The target is bL17, a protein of the large subunit of the bacterial ribosome. The site lies mainly on its strands and neighbouring loops, where charged side chains sit beside exposed hydrophobic ones.

Target sequence: MRHNNSGRRLGRTTSHRIAMFRNMVTSLLNHERIVTTDAKAKEIRSVAEKMITLGKRGDLHAHRQAAAYIREKSVVTKLFSTIAPRYKDRAGGYTRIIKLGQRLGDAASLSVIELVEEAAPQQS

The binder is an antibody Fv with the starting sequence: VH: EVTLKESGPALVKPTQTLTLTCTFSGFDIAKGDLKAGWIRQPPGKALEWLANIRSSLRKFYNPSLKNRLTISKDTSKNQVVLTMTNMDPVDTATYYCAREEDVAFRVWGQGTMVTVSS VL: DIQMTQSPSSLSASVGDRVTITCLASEDIILLLAWYQQKPGKAPKLLIYAAIILKSGVPSRFSGSGSGTDYTLTISSLQPEDFATYYCQQSFSSAYTFGGGTKVEIK

Predicted complex (target, then binder):
């Protein structure tokens, strides 16, 4: 078989990938750190930071946008009530990626992506 | 090389407050993104996590002990401090401090035995 | 709280045996698991972090595997110095938990 869609579909692969990223962003916001591959960490960083920016806006439209992406209602609540207020004085860079290395052999490289711990940088 | 050393009383009476210090050598806790925690082990029993500190604003406590625990940094003494109130004989354990790196406790102190008895 | 169920609680094996220790989490912890070795009278020592990454200086006979809720520490060829108690620990939630430990005795 040179090609066919039996057992494989590009749209299903894309849908599974989107669902995976939604789950990963939800977990990151809920637990404030996750381990994943270097590539996946980079992929979800911009989405996670957009979610925090929505939390900082705090209006009803921002809440609805966040709720449409985040899988768990309690995580949306945490985003708006707990996470976003930490970063009120920070203009961006709410996450960081820390490389961990890889298992013995030629496994994919792993990273931690986590929410930044500090208050906003001081301007002098 | 980073090393950690726990200090505190070996004997505490019930209801008293325990204060333990973890002194860092080879690392300035004021400069870094220090992540540290406290773990205890009753004699012959499993390890039990007590608290973590990731920043002055990010402190985490074992939920079953939350009202009794306070963790802090004392940057002037290069120490992480644990306070545990209302000590009871069941709190008799070896208390460890440890530095968290790469999502795990990579460096541990030798531990300090605390006995709680009348 | 995330419960960590470690099994077996103890085992005996001969030098050269393959030893497998399991740790089950009550929910998906997404590789945020560490394995520690503790010898009597000593502080625990990190062996494996992020479920699968061997700490520098740890012998290659130790390996970690698993995903989701199911994680395994394997010692491919047990040595006399591997006589110890082993603990898993999750760092996925803000409230860390340890497994109950596995005591490994050499026959």
């Amino acid at each position: 078989m040179r090609h066919n869609n039996s057992g494989r579909r590009l749209g299903r692969t894309t849908s599974h990938r989107i669902a995976m990223f939604r789950n990963m962003v939800t977990s990151l916001l809920n637990h404030e750190r996750i381990v994943t591959t270097d590539a996946k960490a980079k992929e979800i960083r911009s989405v996670a930071e957009k979610m925090i920016t929505l939390g900082k806006r705090g209006d009803l439209h921002a809440h609805r946008q966040a709720a449409a992406y985040i899988r768990e209602k309690s995580v949306v609540t945490k985003l708006f009530s707990t996470i976003a207020p930490r970063y009120k004085d920070r203009a961006g860079g709410y996450t960081r990626i820390i490389k961990l290395g890889q298992r013995l052999g030629d496994a994919a490289s792993l990273s931690v992506i986590e929410l930044v711990e500090e208050a906003a940088p001081q301007q002098s | 090389e980073v090393t950690l050393k726990e200090s505190g009383p070996a004997l505490v009476k019930p209801t008293q407050t325990l204060t333990l210090t973890c002194t860092f050598s080879g690392f300035d806790i004021a400069k870094g993104d220090l992540k540290a925690g406290w773990i205890r082990q009753p004699p012959g029993k499993a390890l039990e996590w007590l608290a973590n500190i990731r920043s002055s604003l990010r402190k985490f406590y074992n939920p079953s002990l939350k009202n009794r625990l306070t963790i802090s940094k004392d940057t002037s003494k290069n120490q992480v401090v644990l306070t545990m109130t209302n000590m009871d004989p069941v709190d008799t354990a070896t208390y460890y401090c440890a530095r968290e790196e790469d999502v795990a406790f990579r460096v541990w102190g030798q531990g300090t035995m605390v006995t709680v008895s009348s | 709280d995330i419960q960590m169920t470690q099994s077996p609680s103890s085992l005996s094996a001969s030098v050269g045996d393959r030893v497998t220790i399991t740790c089950l989490a009550s929910e998906d912890i997404i590789l945020l698991l560490a394995w520690y070795q503790q010898k009597p009278g000593k502080a625990p020592k990190l062996l494996i972090y992020a479920a699968i990454i061997l700490k520098s200086g740890v012998p290659s006979r130790f390996s970690g595997s698993g995903s989701g809720t199911d994680y395994t520490l394997t010692i491919s060829s047990l040595q006399p110095e591997d006589f110890a108690t082993y603990y898993c620990q999750q760092s996925f939630s803000s409230a860390y938990t340890f497994g109950g430990g596995t005591k490994v005795e050499i026959k």

All structures and binding outcomes described here are computed, not measured. Binder residues are marked HC (heavy chain) or LC (light chain) and numbered sequentially along each chain; unmarked residues belong to the target. Each mutant is made from and compared with the working design, the best sequence so far.

LC L31F enlarges a CDR-L1 leucine that rests against Val35. Relative to the starting design, it makes the predicted interaction weaker and is not kept. The mutant cannot be placed reliably on the target, so crowding by the aromatic ring is only a possible cause.

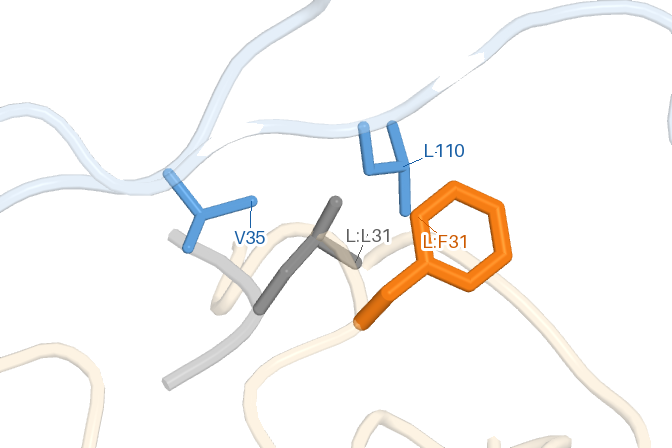
LC L31F near Val35 and Leu110, with the old side chain in gray, the new one in orange and target residues in blue. Here and below, any dashes link polar atoms that lie close in one sampled model; a bond that most other predictions lack is treated as absent in the text.

LC I30M changes the adjacent residue, which only grazes Ser27 and Val35. Introducing it improves predicted binding, and this mutant becomes the working design. Methionine makes the same marginal contacts, which leaves the gain unexplained.

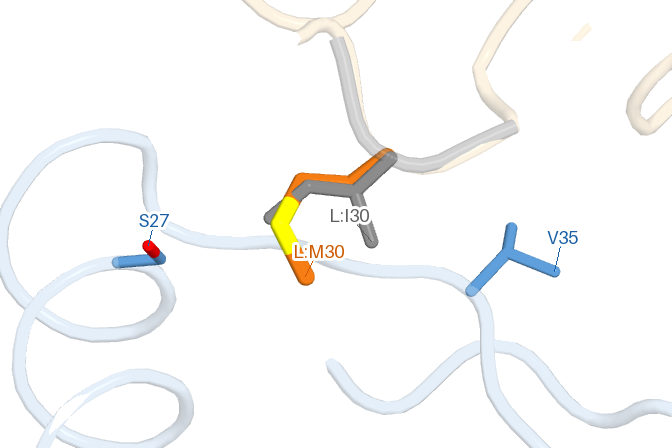
LC I30M beside Ser27 and Val35.

LC I52D replaces a CDR-L2 isoleucine lying against Arg103 and Leu110. Predicted binding is far worse than that of the working design, and isoleucine stays. No dependable pose emerges. Although aspartate could in principle pair with the arginine, a charge is probably costly against Leu110 and the aliphatic part of Arg103.

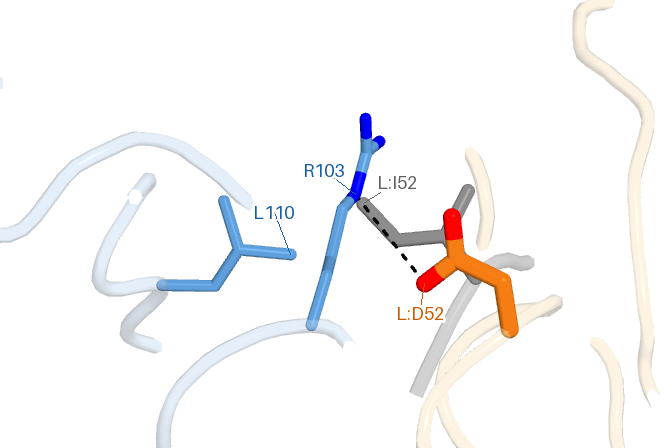
LC I52D with Arg103 and Leu110.

HC D33W is combined with LC M30I/A50W. Beforehand, HC Asp33 forms a salt bridge with Arg96, LC Met30 brushes Ser27 and Val35, and LC Ala50 sits against Val35. The mutant is predicted to underperform the working design by a wide margin and is dropped. Its placement is uncertain. Loss of the salt bridge, the bulk of two tryptophans and reversal of the methionine mutation could each contribute.

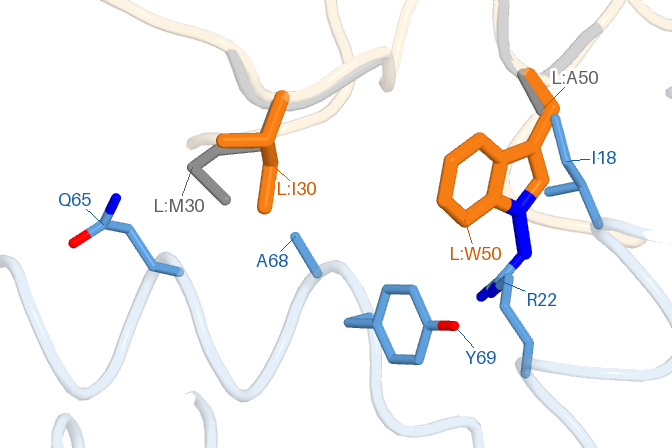
LC M30I/A50W with Ile18, Arg22, Gln65, Ala68 and Tyr69, the previous binder superposed on the mutant's pose.

HC A30N/V103Q with LC M30F alters HC Ala30, which has no stable contact, HC Val103, which lies on Arg33 and Val112, and the lightly engaged LC Met30. The prediction is a probable loss of affinity, so none is kept. HC Gln103 retains the packing and hydrogen bonds to Arg33, while LC Phe30 meets Ser27 and Ile34 and forms a backbone hydrogen bond with Val35. Elsewhere, HC Ser56 bonds to Glu117, but LC Tyr49 loses its packing against Leu100. That loss, or a polar amide beside Val112, may outweigh the added contacts.

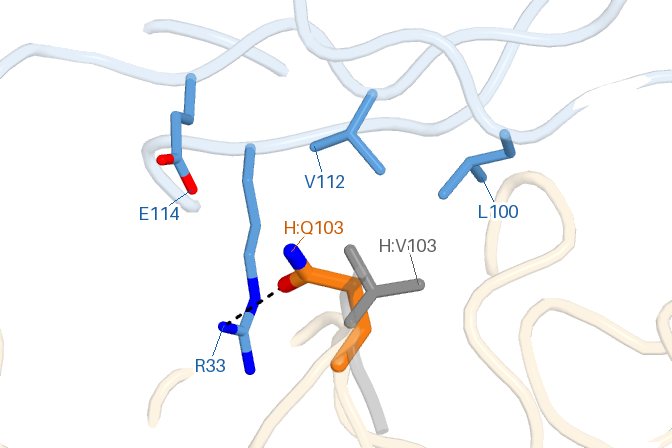
HC V103Q among Arg33, Leu100, Val112 and Glu114.

HC R58E is paired with LC S91F. HC Arg58 forms salt bridges with Glu32 and Glu117 while lying against the like-charged Arg86, and LC Ser91 just reaches Arg33. The modelled complex seems much more loosely bound, and the pair is discarded. Without a reliable pose, repulsion from the two glutamates and crowding near Arg33 are both plausible.

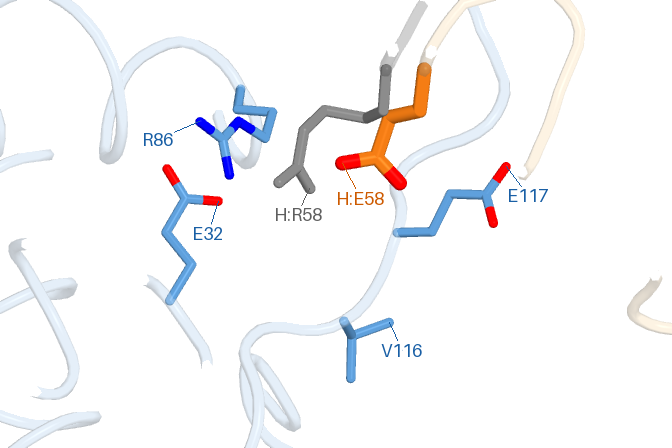
HC R58E with Glu32, Arg86, Val116 and Glu117.

HC K35D with LC F92Q replaces a lysine that pairs with Glu114, close to Arg33 and Arg96, and a phenylalanine that leans on His31. Relative to the working design, the pair weakens the computed interaction and is not retained. HC Asp35 finds no lasting partner despite the nearby arginines, whereas LC Gln92 keeps the His31 contact and bonds to the Arg33 backbone. HC Arg58 loses its bridge to Glu117, and LC Ile53 leaves Gly101. The two lost salt bridges may account for the decline.

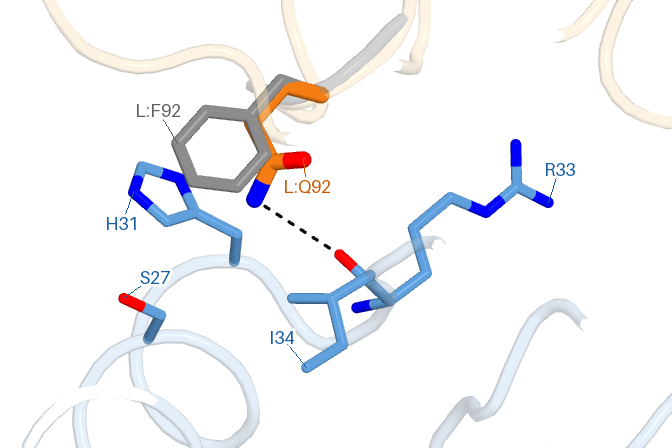
LC F92Q with Ser27, His31, Arg33 and Ile34.

HC A30P/S55R with LC Y96W changes two residues without stable contacts and a tyrosine that hydrogen bonds to Arg33. Introducing them brings a decline in predicted binding, and the working design stands. The pose shifts: HC Arg55 reaches Glu117 but approaches the like-charged Arg96, and LC Trp96 only skims Arg33. The bridges from HC Lys35 to Glu114 and HC Arg58 to Glu117 disappear, suggesting that the new contacts cannot repay a disrupted polar network.

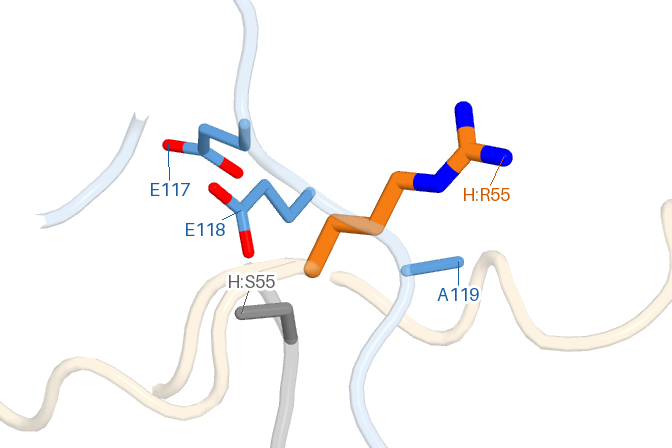
HC S55R beside Glu117, Glu118 and Ala119.

LC I52V shortens the isoleucine that contacts Arg103 and Leu110. Predicted binding is better than that of the working design, and the mutation is carried forward. Valine touches only Arg103, so added contact is not the explanation. A smaller side chain that remains nonpolar, unlike aspartate, may let the loop settle more easily.

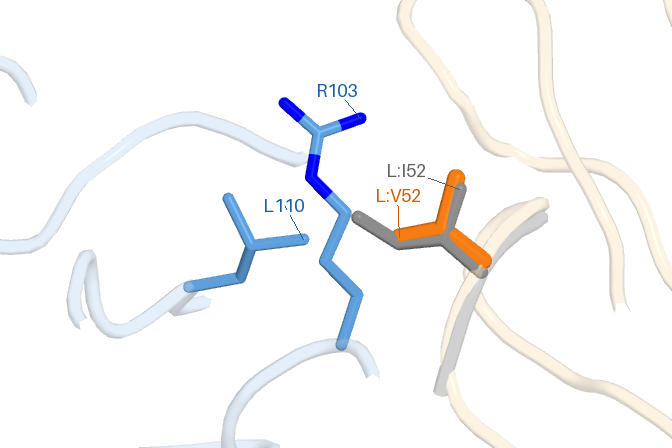
LC I52V with Arg103 and Leu110.

HC R54G with LC I53L removes an arginine that pairs with Glu117 near Arg33 and reshapes a side chain covering Leu100, Gly101 and Leu110. This mutant is predicted to outperform the working design and replaces it. LC Leu53 extends its coverage to Gln102 and Arg103. HC Gly54 scarcely reaches Glu117, which loses its bridge to HC Arg58 but gains contacts with HC Ser55 and HC Ser56. Broader packing or reduced repulsion from Arg33 could be responsible, and the two cannot be separated here.

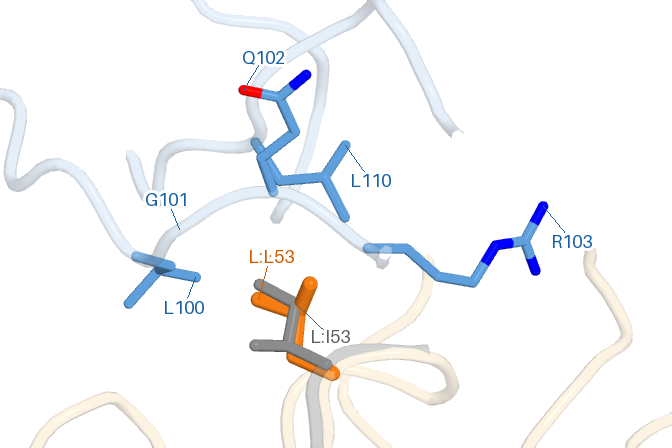
LC I53L against Leu100, Gly101, Gln102, Arg103 and Leu110.

LC S93D adds a charge where serine lightly touches His31. The prediction is probably no real difference in affinity, and serine stays. Aspartate is equally peripheral, which may explain the tolerance, although packing of LC Ala50 on Val35 and LC Phe92 on Ser27 is lost.

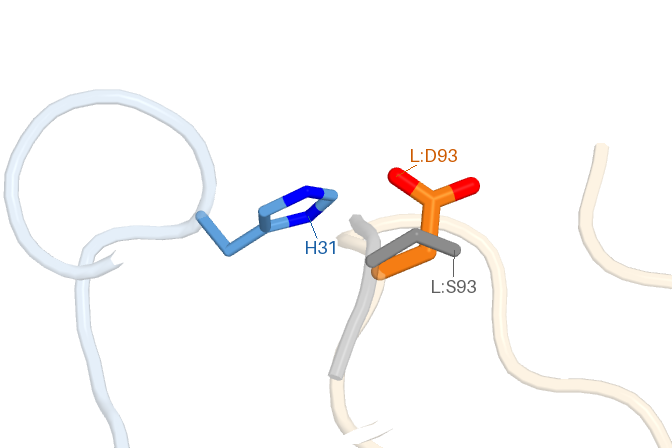
LC S93D beside His31.

HC K35R/G54R/L57D changes the lysine paired with Glu114, the glycine near Glu117 and a leucine with no persistent contact. The modelled complex seems more tightly bound, and all three are adopted. HC Arg35 keeps the Glu114 bridge, HC Arg54 and HC Arg58 both pair with Glu117 again, and HC Asp57 grazes Ala120. These bridges may outweigh the lost contacts of HC Ser55 with Glu117 and LC Ala50 with Val35, though no single mutation can be credited.

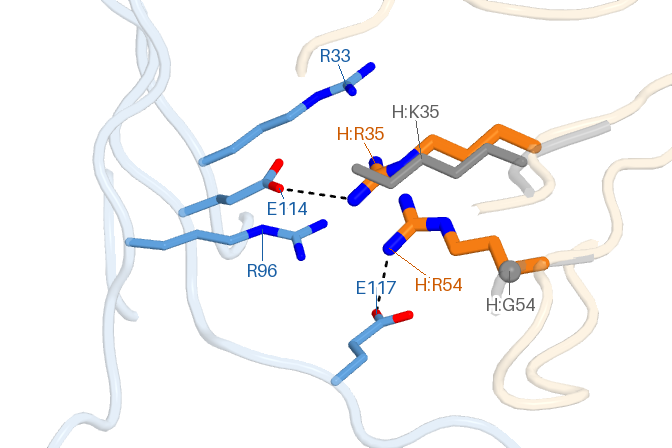
HC K35R/G54R with Arg33, Arg96, Glu114 and Glu117.

HC S56R/V103I enlarges a serine hydrogen bonded to Glu117 and the valine lying on Arg33 and Val112. Relative to the working design, it makes the predicted interaction weaker and is set aside. HC Arg56 bonds to the backbones of Arg86, Glu117 and Glu118 but comes close to Arg90. HC Ile103 keeps the same partners, and LC Met30 loses a contact with Met24. Charge repulsion or extra bulk may offset the new bonds.

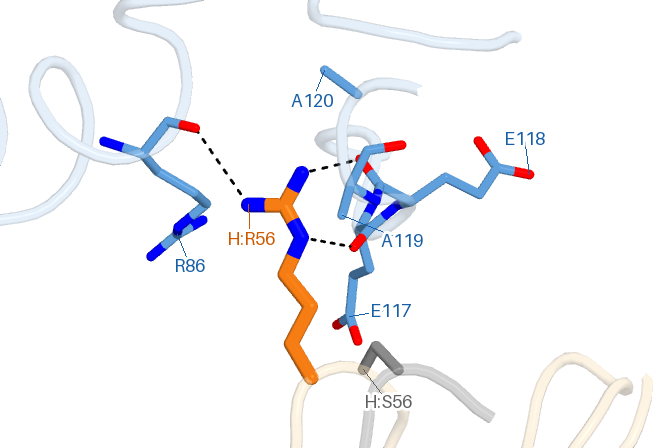
HC S56R with Arg86, Glu117, Glu118, Ala119 and Ala120.

LC E27D/F92R/S93G replaces the phenylalanine packed against Ser27 and His31, along with two residues at the fringe of His31. Introducing these mutations lowers predicted binding, and they are not kept. LC Arg92 hydrogen bonds to Ser27 and His31, the other two remain marginal, and HC Arg58 loses packing against Glu117. As with glutamine, polar bonds may be a poor substitute for the aromatic ring, although glycine could also loosen the loop.

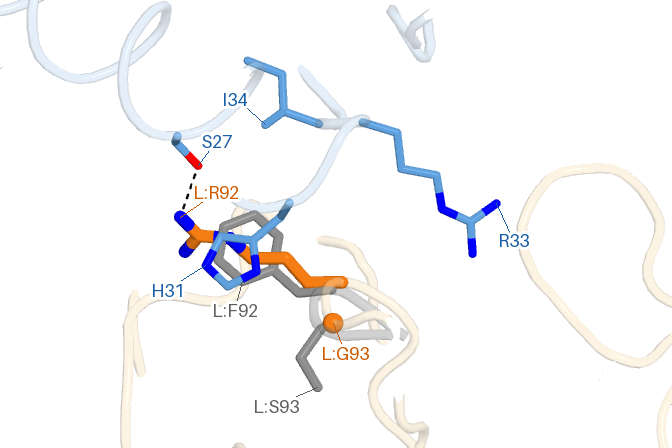
LC F92R/S93G with Ser27, His31, Arg33 and Ile34.

HC D102L with LC V52I changes an aspartate resting on Leu100 and the valine touching Arg103. Predicted binding is on par with that of the working design, which is retained. HC Leu102 still meets Leu100, LC Ile52 regains Leu110, and HC Val103 trades Arg33 for Leu100. Since valine was earlier preferred at LC position 52, opposing effects may cancel.

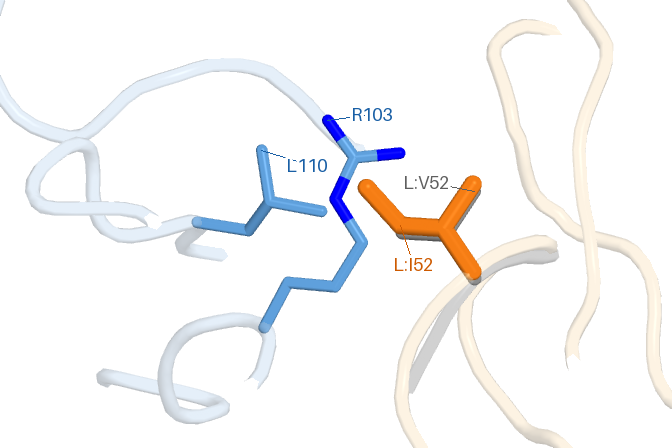
LC V52I with Arg103 and Leu110.

The best design overall carries HC K35R/L57D and LC I30M/I52V/I53L. It has a confidently modelled interface and is predicted to bind far better than the start.

Final sequence: VH: EVTLKESGPALVKPTQTLTLTCTFSGFDIAKGDLRAGWIRQPPGKALEWLANIRSSDRKFYNPSLKNRLTISKDTSKNQVVLTMTNMDPVDTATYYCAREEDVAFRVWGQGTMVTVSS VL: DIQMTQSPSSLSASVGDRVTITCLASEDIMLLLAWYQQKPGKAPKLLIYAAVLLKSGVPSRFSGSGSGTDYTLTISSLQPEDFATYYCQQSFSSAYTFGGGTKVEIK

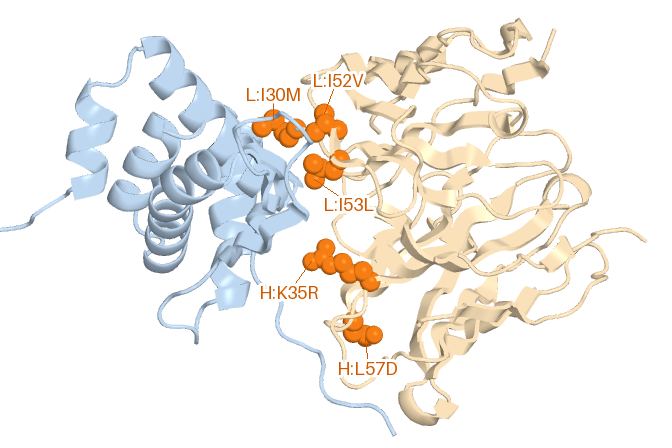
The whole final complex, with the target in pale blue, the binder in pale orange and side chains that differ from the start as orange spheres.

The predictions favor a heavy chain that matches the target's charges: HC Asp33 against Arg96, HC Glu100 against Arg33, a basic residue at HC position 35 against Glu114, and HC Arg54 and HC Arg58 around Glu117, the latter also reaching Glu32. HC Ser56 hydrogen bonds to Glu117, while LC Ser91, LC Tyr96 and the compact HC Val103 surround Arg33.

From the light chain they favor well-fitted nonpolar side chains: LC Met30, LC Leu31 and LC Leu32 along Ile34 and Val35, LC Val52 at Arg103, LC Tyr49 and LC Leu53 around Leu100, and LC Phe92 at His31. Single mutations argue against phenylalanine at LC position 31 and, strongly, against aspartate at LC position 52. Combined mutations suggest, less directly, avoiding charge reversal at HC positions 35 and 58, bulky rings at HC position 33 and LC positions 50 and 91, polar replacements for LC Phe92, and extra arginines at HC positions 55 and 56. Added hydrogen bonds alone do not ensure better predicted binding, particularly when existing salt bridges or packing are lost.